# Fitting a minibinder to a response regulator

A methionine flanked by aspartates marks this site on a response regulator from Bacteroidota, placing an oily side chain right beside negative charge. The binder is a helical protein of 76 residues. Every structure and outcome here is a prediction, and none rests on a binding experiment.

Target sequence: MANEDKKIFICDDDQGILDVLEIILESQGYMIFKEIDSTLLFNKLKEEKGDLLLLDLWMPVLSGHELINIIRKDPQTKKLPIIVLSASRNEKDMALNAGANQFISKPFDMDEIITSVEKIIK

Starting binder: RRSSSSSLSSAEKLAILRKFNADFRKLLADVRDNGDEADAFEVLSKIFENVDIDSVIGQAIKRFMKRQVTDFLDAQ

Modelled complex:
Amino acid sequence: MANEDKKIFICDDDQGILDVLEIILESQGYMIFKEIDSTLLFNKLKEEKGDLLLLDLWMPVLSGHELINIIRKDPQTKKLPIIVLSASRNEKDMALNAGANQFISKPFDMDEIITSVEKIIK
Amino acid sequence: RRSSSSSLSSAEKLAILRKFNADFRKLLADVRDNGDEADAFEVLSKIFENVDIDSVIGQAIKRFMKRQVTDFLDAQ
Repeated sequence: MANEDKKIFICDDDQGILDVLEIILESQGYMIFKEIDSTLLFNKLKEEKGDLLLLDLWMPVLSGHELINIIRKDPQTKKLPIIVLSASRNEKDMALNAGANQFISKPFDMDEIITSVEKIIK
Repeated sequence: RRSSSSSLSSAEKLAILRKFNADFRKLLADVRDNGDEADAFEVLSKIFENVDIDSVIGQAIKRFMKRQVTDFLDAQ
């Protein structure tokens, strides 16, 4: 499927996660915006309209949970699809209740990411 | 070198990642199901022997795999 106009934001405090997810998703044709600093993400989402956010929950300063709440309260971003990536299955219900659309448990492989993104971004 | 115009294409980067994804998937299954069978970091070290650590993509793959296993083990 041609994905040339789809913009995916990825927010995670680990550069390796960001770089590999970019490689995987660019290979599928998506345009990728990486952000390692969670405190900068929300303003970037308002500046550059995205089609999907991949969001890690455990980040310093501003957590993924706090970001979901901020995103869902703003009219410009409240409908943005959000996939949460987390090693803690105990947080699945909390993330979904806060407004995440999908939860992917760490550890995940590249095919799991490709399939999940394709399903939600259509 | 003045520019990095010789950087790998997205297809070339993906091909490199695919070479290690099968071993990584097997490791993830072992870690999820049989935590006392294998030293996950020792298996990662063996996988990493086949990664060009000095390349930008090699470092990214190493960090990606290591961080995911670390996060999982810490969440247990």

Binder helix 1 lies across that methionine, target M110, and nearby V20, I23 and I24. Helix 3 meets the target's D14, G16 and I17 and its K106–F108 loop. Each step makes several mutations in the template, meaning the best binder so far. Residues belong to the binder unless assigned to the target.

## The hydrophobic face and its charged rim

What happens with L14->N, R32->P and F64->R? L14 rests on target S27 and M110, F64 covers target I17, V20 and F108, and R32 has no steady partner.

By the model, the variant is far less likely to bind, and no reliable pose emerges. Polar groups on oily surfaces probably shed water without compensation, while proline may disturb helix 1.

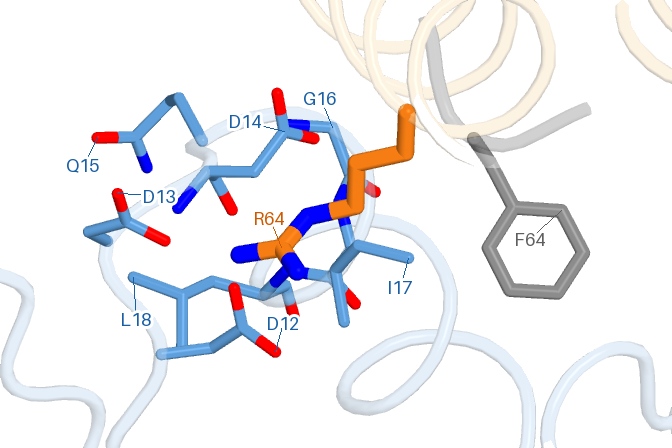
F64->R is laid onto the template's pose near target D14, G16 and I17, with the old side chain gray, the new one orange and target residues blue. Throughout, dashed lines are the polar contacts of just the one model drawn; the text counts only contacts that most of the models share.

How about L28->P, F64->W and R67->E? L28 touches target P107, F64 covers the patch around target V20, and R67 forms salt bridges with target D13 and D14.

Predicted binding becomes much less likely, with no trustworthy pose. Each mutation is a suspect: proline interrupts helical hydrogen bonding, tryptophan needs extra room, and glutamate would face other acids.

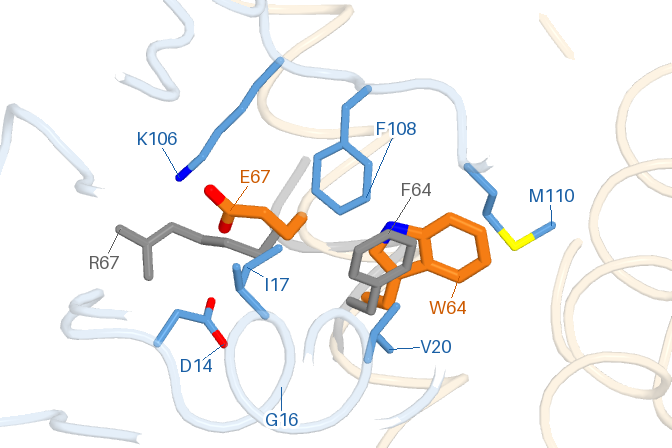
R67->E and F64->W are shown with target D14, I17, V20 and F108.

Where do R18->Y, F24->L, R25->L and R63->Y lead? R18 leans on target M110 and F24 grazes target F108. R25 pairs with target D109 and D111, and R63 with target D14.

The model finds this design less likely to bind. Y18 gains a hydrogen bond to target D111, but L24 has no steady contact, and the salt bridges from positions 25 and 63 disappear. On so acidic a rim, the lost charge plausibly outweighs the gain.

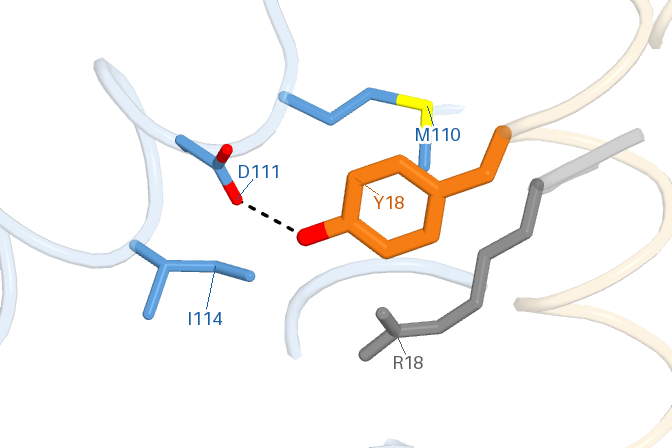
R18->Y appears beside target M110, D111 and I114.

What would you expect from K13->W, N21->K and D71->E? K13 lies against target I23, N21 hydrogen-bonds to the backbone of target M110, and D71 pairs with target K106.

This combination is far less likely to bind in the prediction, which cannot place it with confidence. Lysine may be too long to replace the asparagine's backbone bond, though the other mutations could matter as much.

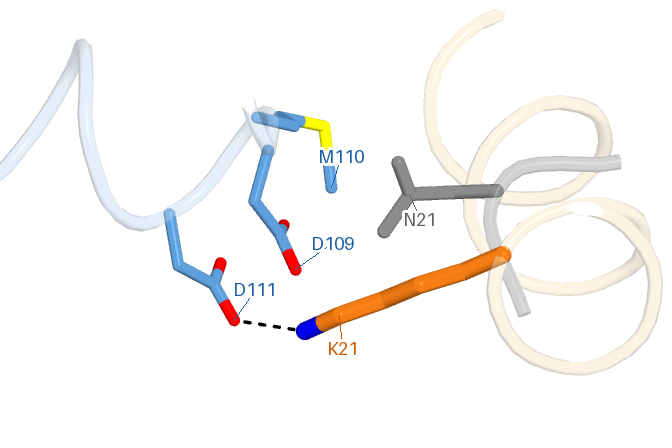
N21->K is drawn with target D109, M110 and D111.

And if the step is L14->F, D71->I and A75->Q? L14 sits on target S27 and M110, D71 has its salt bridge to target K106, and A75 touches target A87.

The result is more likely to bind, by the model, and becomes the template. F14 extends to target I24 and I114. I71 trades the salt bridge for packing against target A87 and K106, whose backbones Q75 now hydrogen-bonds. Fuller hydrophobic coverage and backbone bonding may both help, but their shares cannot be separated.

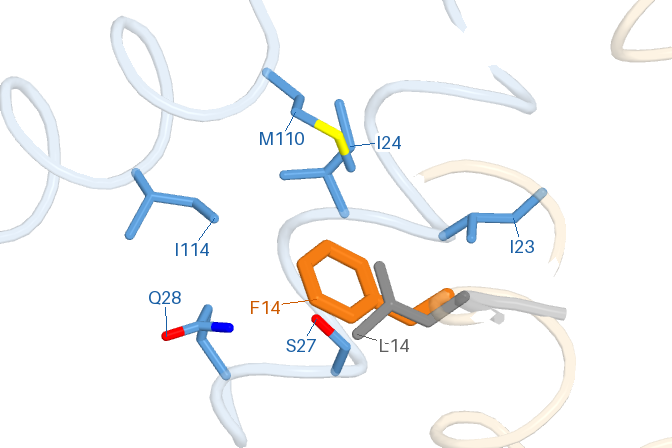
L14->F is shown among target I24, S27, M110 and I114.

## Helix 3 and the target's loops

How does the binder take L28->F, R63->I and F64->Y? Here L28 only brushes target P107, R63 rests on target G16, and F64 meets target G16, I17, V20 and F108.

Its computed chance of binding falls steeply, and its pose is uncertain. Tyrosine's hydroxyl may crowd the surface beneath position 64, and isoleucine removes a positive charge near the target's acids.

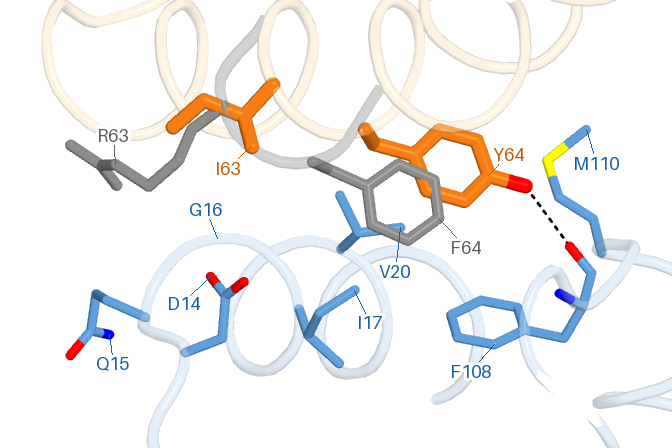
F64->Y and R63->I appear with target G16, I17, V20 and F108.

What follows from R25->I, F72->Y and Q75->E? R25 bridges target D109 and D111, F72 lies on target P107, and Q75 bonds to the backbone of target A87 and K106.

Binding is less likely, the model says. Y72 keeps the proline contact and E75 finds the backbone of target S88, but I25 hardly reaches target D109. As with leucine at 25, the missing salt bridges are a reasonable suspect.

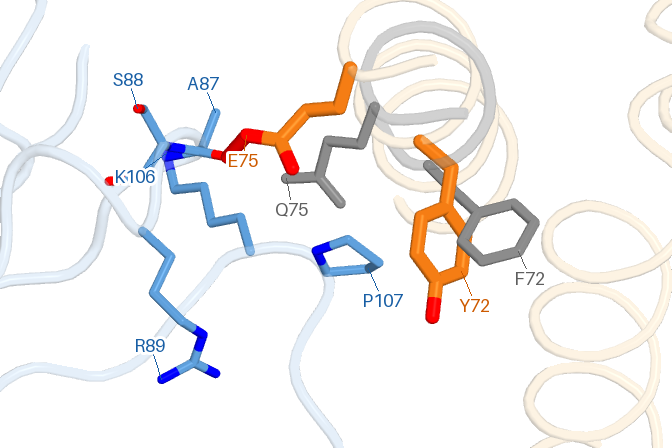
Q75->E and F72->Y are drawn near target A87, S88, K106 and P107.

Which way do F14->V, L28->K and R67->Y move things? F14 spans target I24, S27, M110 and I114, L28 skims target P107, and R67 touches target I17 while pairing with target D14.

The variant is predicted to be about as likely to bind, so the template stays. V14 makes only glancing contact and K28 nothing steady. Y67, however, still lies on target D14 and I17 and hydrogen-bonds to target K106, while R18 pairs with target D111. Gains and losses may cancel.

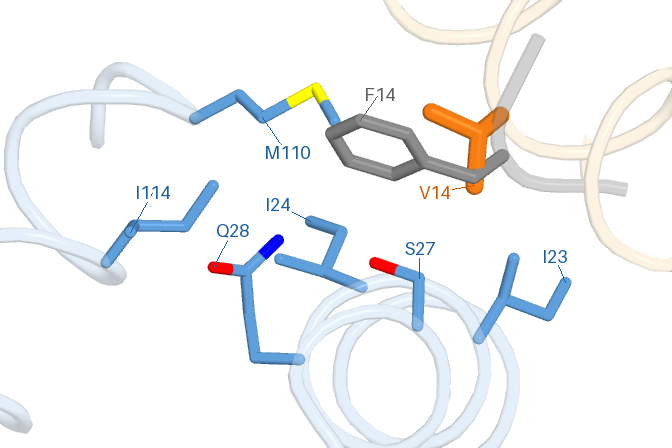
F14->V is shown with target I23, S27, M110 and I114.

## Along the target helix from Q15 to S27

What do S10->P, A60->S and M65->L do? S10 grazes target E26 and S27, A60 sits against target D19, and M65 has no lasting target contact.

They make the design more likely to bind, by the model, and all enter the template. P10 settles on target E26, S60 hydrogen-bonds to target D19, and L65 stays out of contact. Proline may suit position 10 because the start of a helix tolerates it better than the middle.

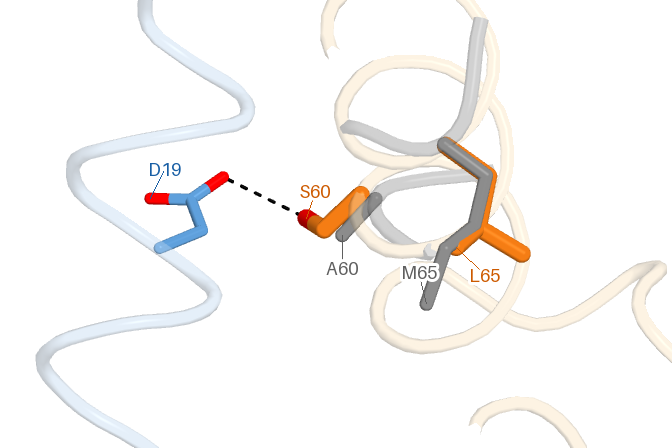
A60->S and M65->L are drawn with target D19.

Now how about K13->F, R25->K and R63->H? K13 touches target I23, R25 pairs with target D109 and D111, and R63 lies along target Q15 and G16.

The model rates this design far less likely to bind. F13 and H63 lose steady contact, and K25 holds target D109 but not D111. Arginine's reach and broad charged tip may matter at 25 and 63, although this step isolates neither.

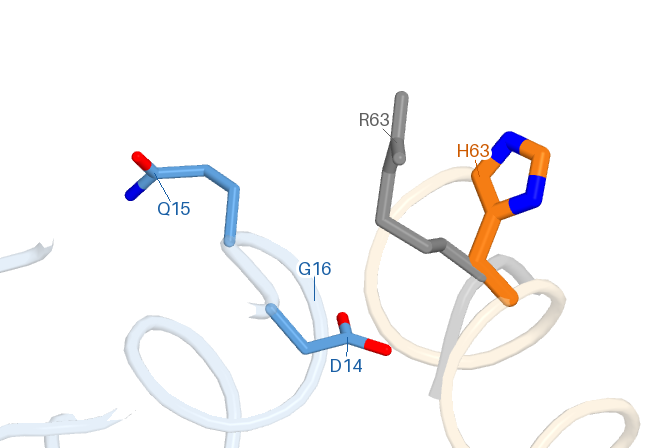
R63->H appears beside target D14, Q15 and G16.

What is your guess for K19->G, F64->G and D74->A? F64 covers target G16, I17, V20 and F108, while K19 and D74 have no regular target partner.

Predicted binding becomes more likely, giving a new template. G64 only skims the surface, and G19 and A74 remain out of contact. Nearby, though, I61 reaches target I23, R63 pairs with target D19, and Q68 meets target I17. Removing the ring may let helix 3 seat better, which would fit the poor showing of arginine, tryptophan and tyrosine at 64. The other mutations may also contribute.

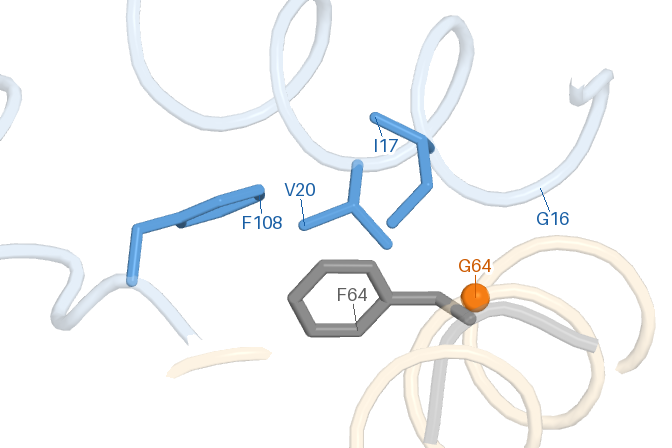
F64->G is shown against target G16, I17, V20 and F108.

Where do F14->Y, R63->F and R67->N leave us? F14 occupies the patch around target M110 and I114, while R63 and R67 form salt bridges with target D19 and D14, respectively.

We get a design less likely to bind, by the model. Y14 keeps the same partners, but F63 merely grazes target G16, and N67 offers target D14 a neutral hydrogen bond. Lost charge pairing seems the likeliest cause.

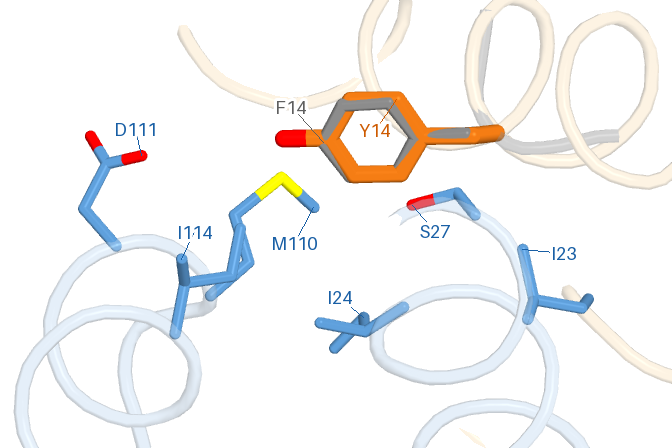
F14->Y is drawn among target I24, S27, M110 and I114.

## Around target D19 and I23

What comes of K13->Y, F14->H and S60->N? K13 rests on target I23, F14 on the patch around target M110, and S60 hydrogen-bonds to target D19.

The modelled likelihood of binding drops sharply, leaving no dependable pose to inspect. Histidine may be too polar for the patch that phenylalanine covered.

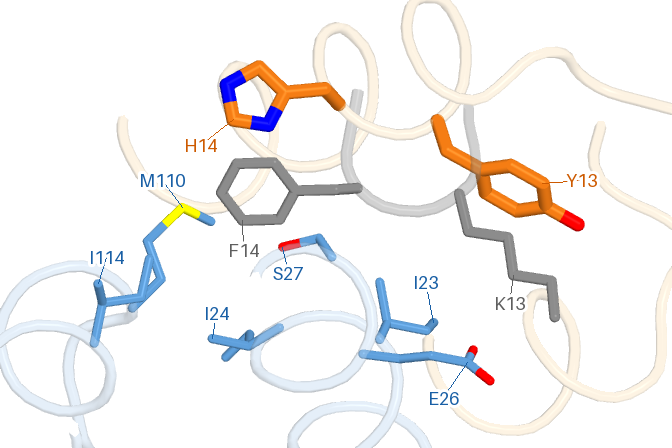
F14->H and K13->Y are laid onto the template's pose near target I23, I24, S27 and M110.

How do S60->Y, I61->V and R67->Q fare? S60 bonds to target D19, I61 touches target I23, and R67 pairs with target D14.

Together they are computed to make binding far less likely, and the complex cannot be placed reliably. Tyrosine could obstruct helix 3, valine shortens a hydrophobic contact, and glutamine cannot form a salt bridge.

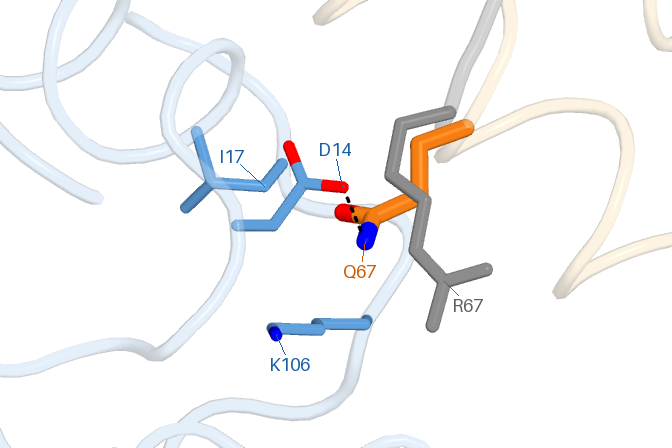
R67->Q appears with target D14, I17 and K106.

What about F14->S, S60->L and F72->H? F14 contacts target I24, S27, M110 and I114, S60 bonds to target D19, and F72 covers target P107.

This variant is much less likely to bind, according to the model. L60 lies against target D19 and I23, and H72 keeps target P107. S14, however, leaves the hydrophobic patch, and P10 and K13 change partners, suggesting that helix 1 slips without a nonpolar residue at 14.

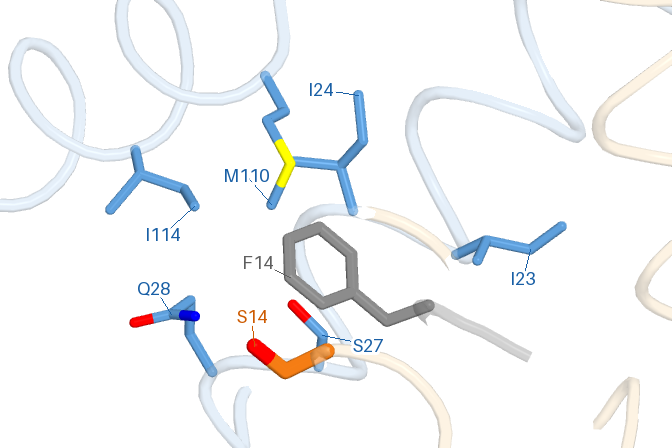
F14->S is shown near target I24, S27, Q28 and M110.

And what happens with R1->N, A11->K, S55->P and S60->I? Of the old residues, only S60 has a steady partner, target D19.

By the model, the design is more likely to bind, and it becomes the template. K11 hydrogen-bonds to the backbone of target S27, and I60 rests on target D19 without serine's hydrogen bond. N1 and P55 make no lasting contact, and I61 loses target I23. The new backbone bond may help secure helix 1, but the contacts do not show which mutation matters most.

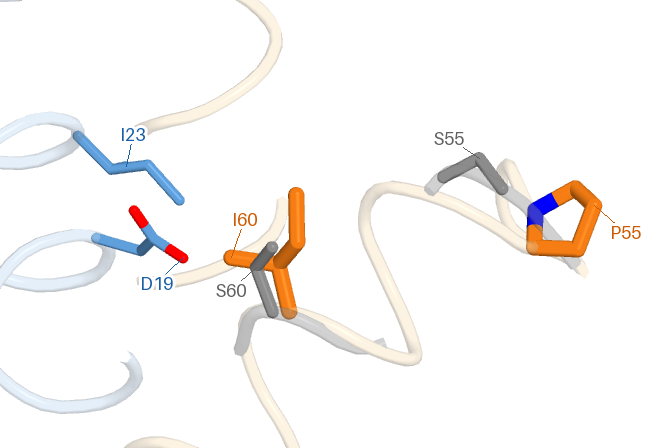
S60->I and S55->P are drawn with target D19 and I23.

## The whole interface

That template is the best design overall, and is predicted to be far more likely to bind than the start, in a confidently modelled pose.

Final binder: NRSSSSSLSPKEKFAILRGFNADFRKLLADVRDNGDEADAFEVLSKIFENVDIDPVIGQIIKRGLKRQVTIFLAQQ

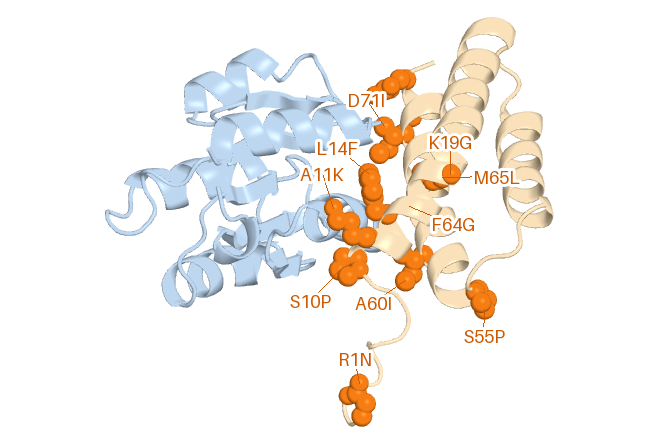
The final complex shows the target in pale blue and the binder in pale orange, with side chains that differ from the start as orange spheres.

So what does this target want? Because the mutations came in groups, the answer is an inference. On helix 1, the predictions favor hydrophobic F14 and L17 over target I24 and M110, with N21 alongside and R25 pairing with target D109 and D111. P10, K11 and K13 line the edge at target E26, S27 and I23.

On helix 3, they favor arginines at 63 and 67 facing target D19 and D14, though tyrosine at 67 appears tolerable. Glycine at 64 seems to let its neighbours engage, and serine or isoleucine can serve at 60. Q68 and Q75 supply hydrogen bonds to the target's backbone, while nonpolar I71 and F72 cover target A87, K106 and P107.

The predictions disfavor combinations that put asparagine, histidine or serine at 14, an aromatic ring at 13, anything bulkier or longer than phenylalanine at 64, or proline well inside helix 1. Every design that gives up arginine at 25 or 63 is also predicted to be less likely to bind.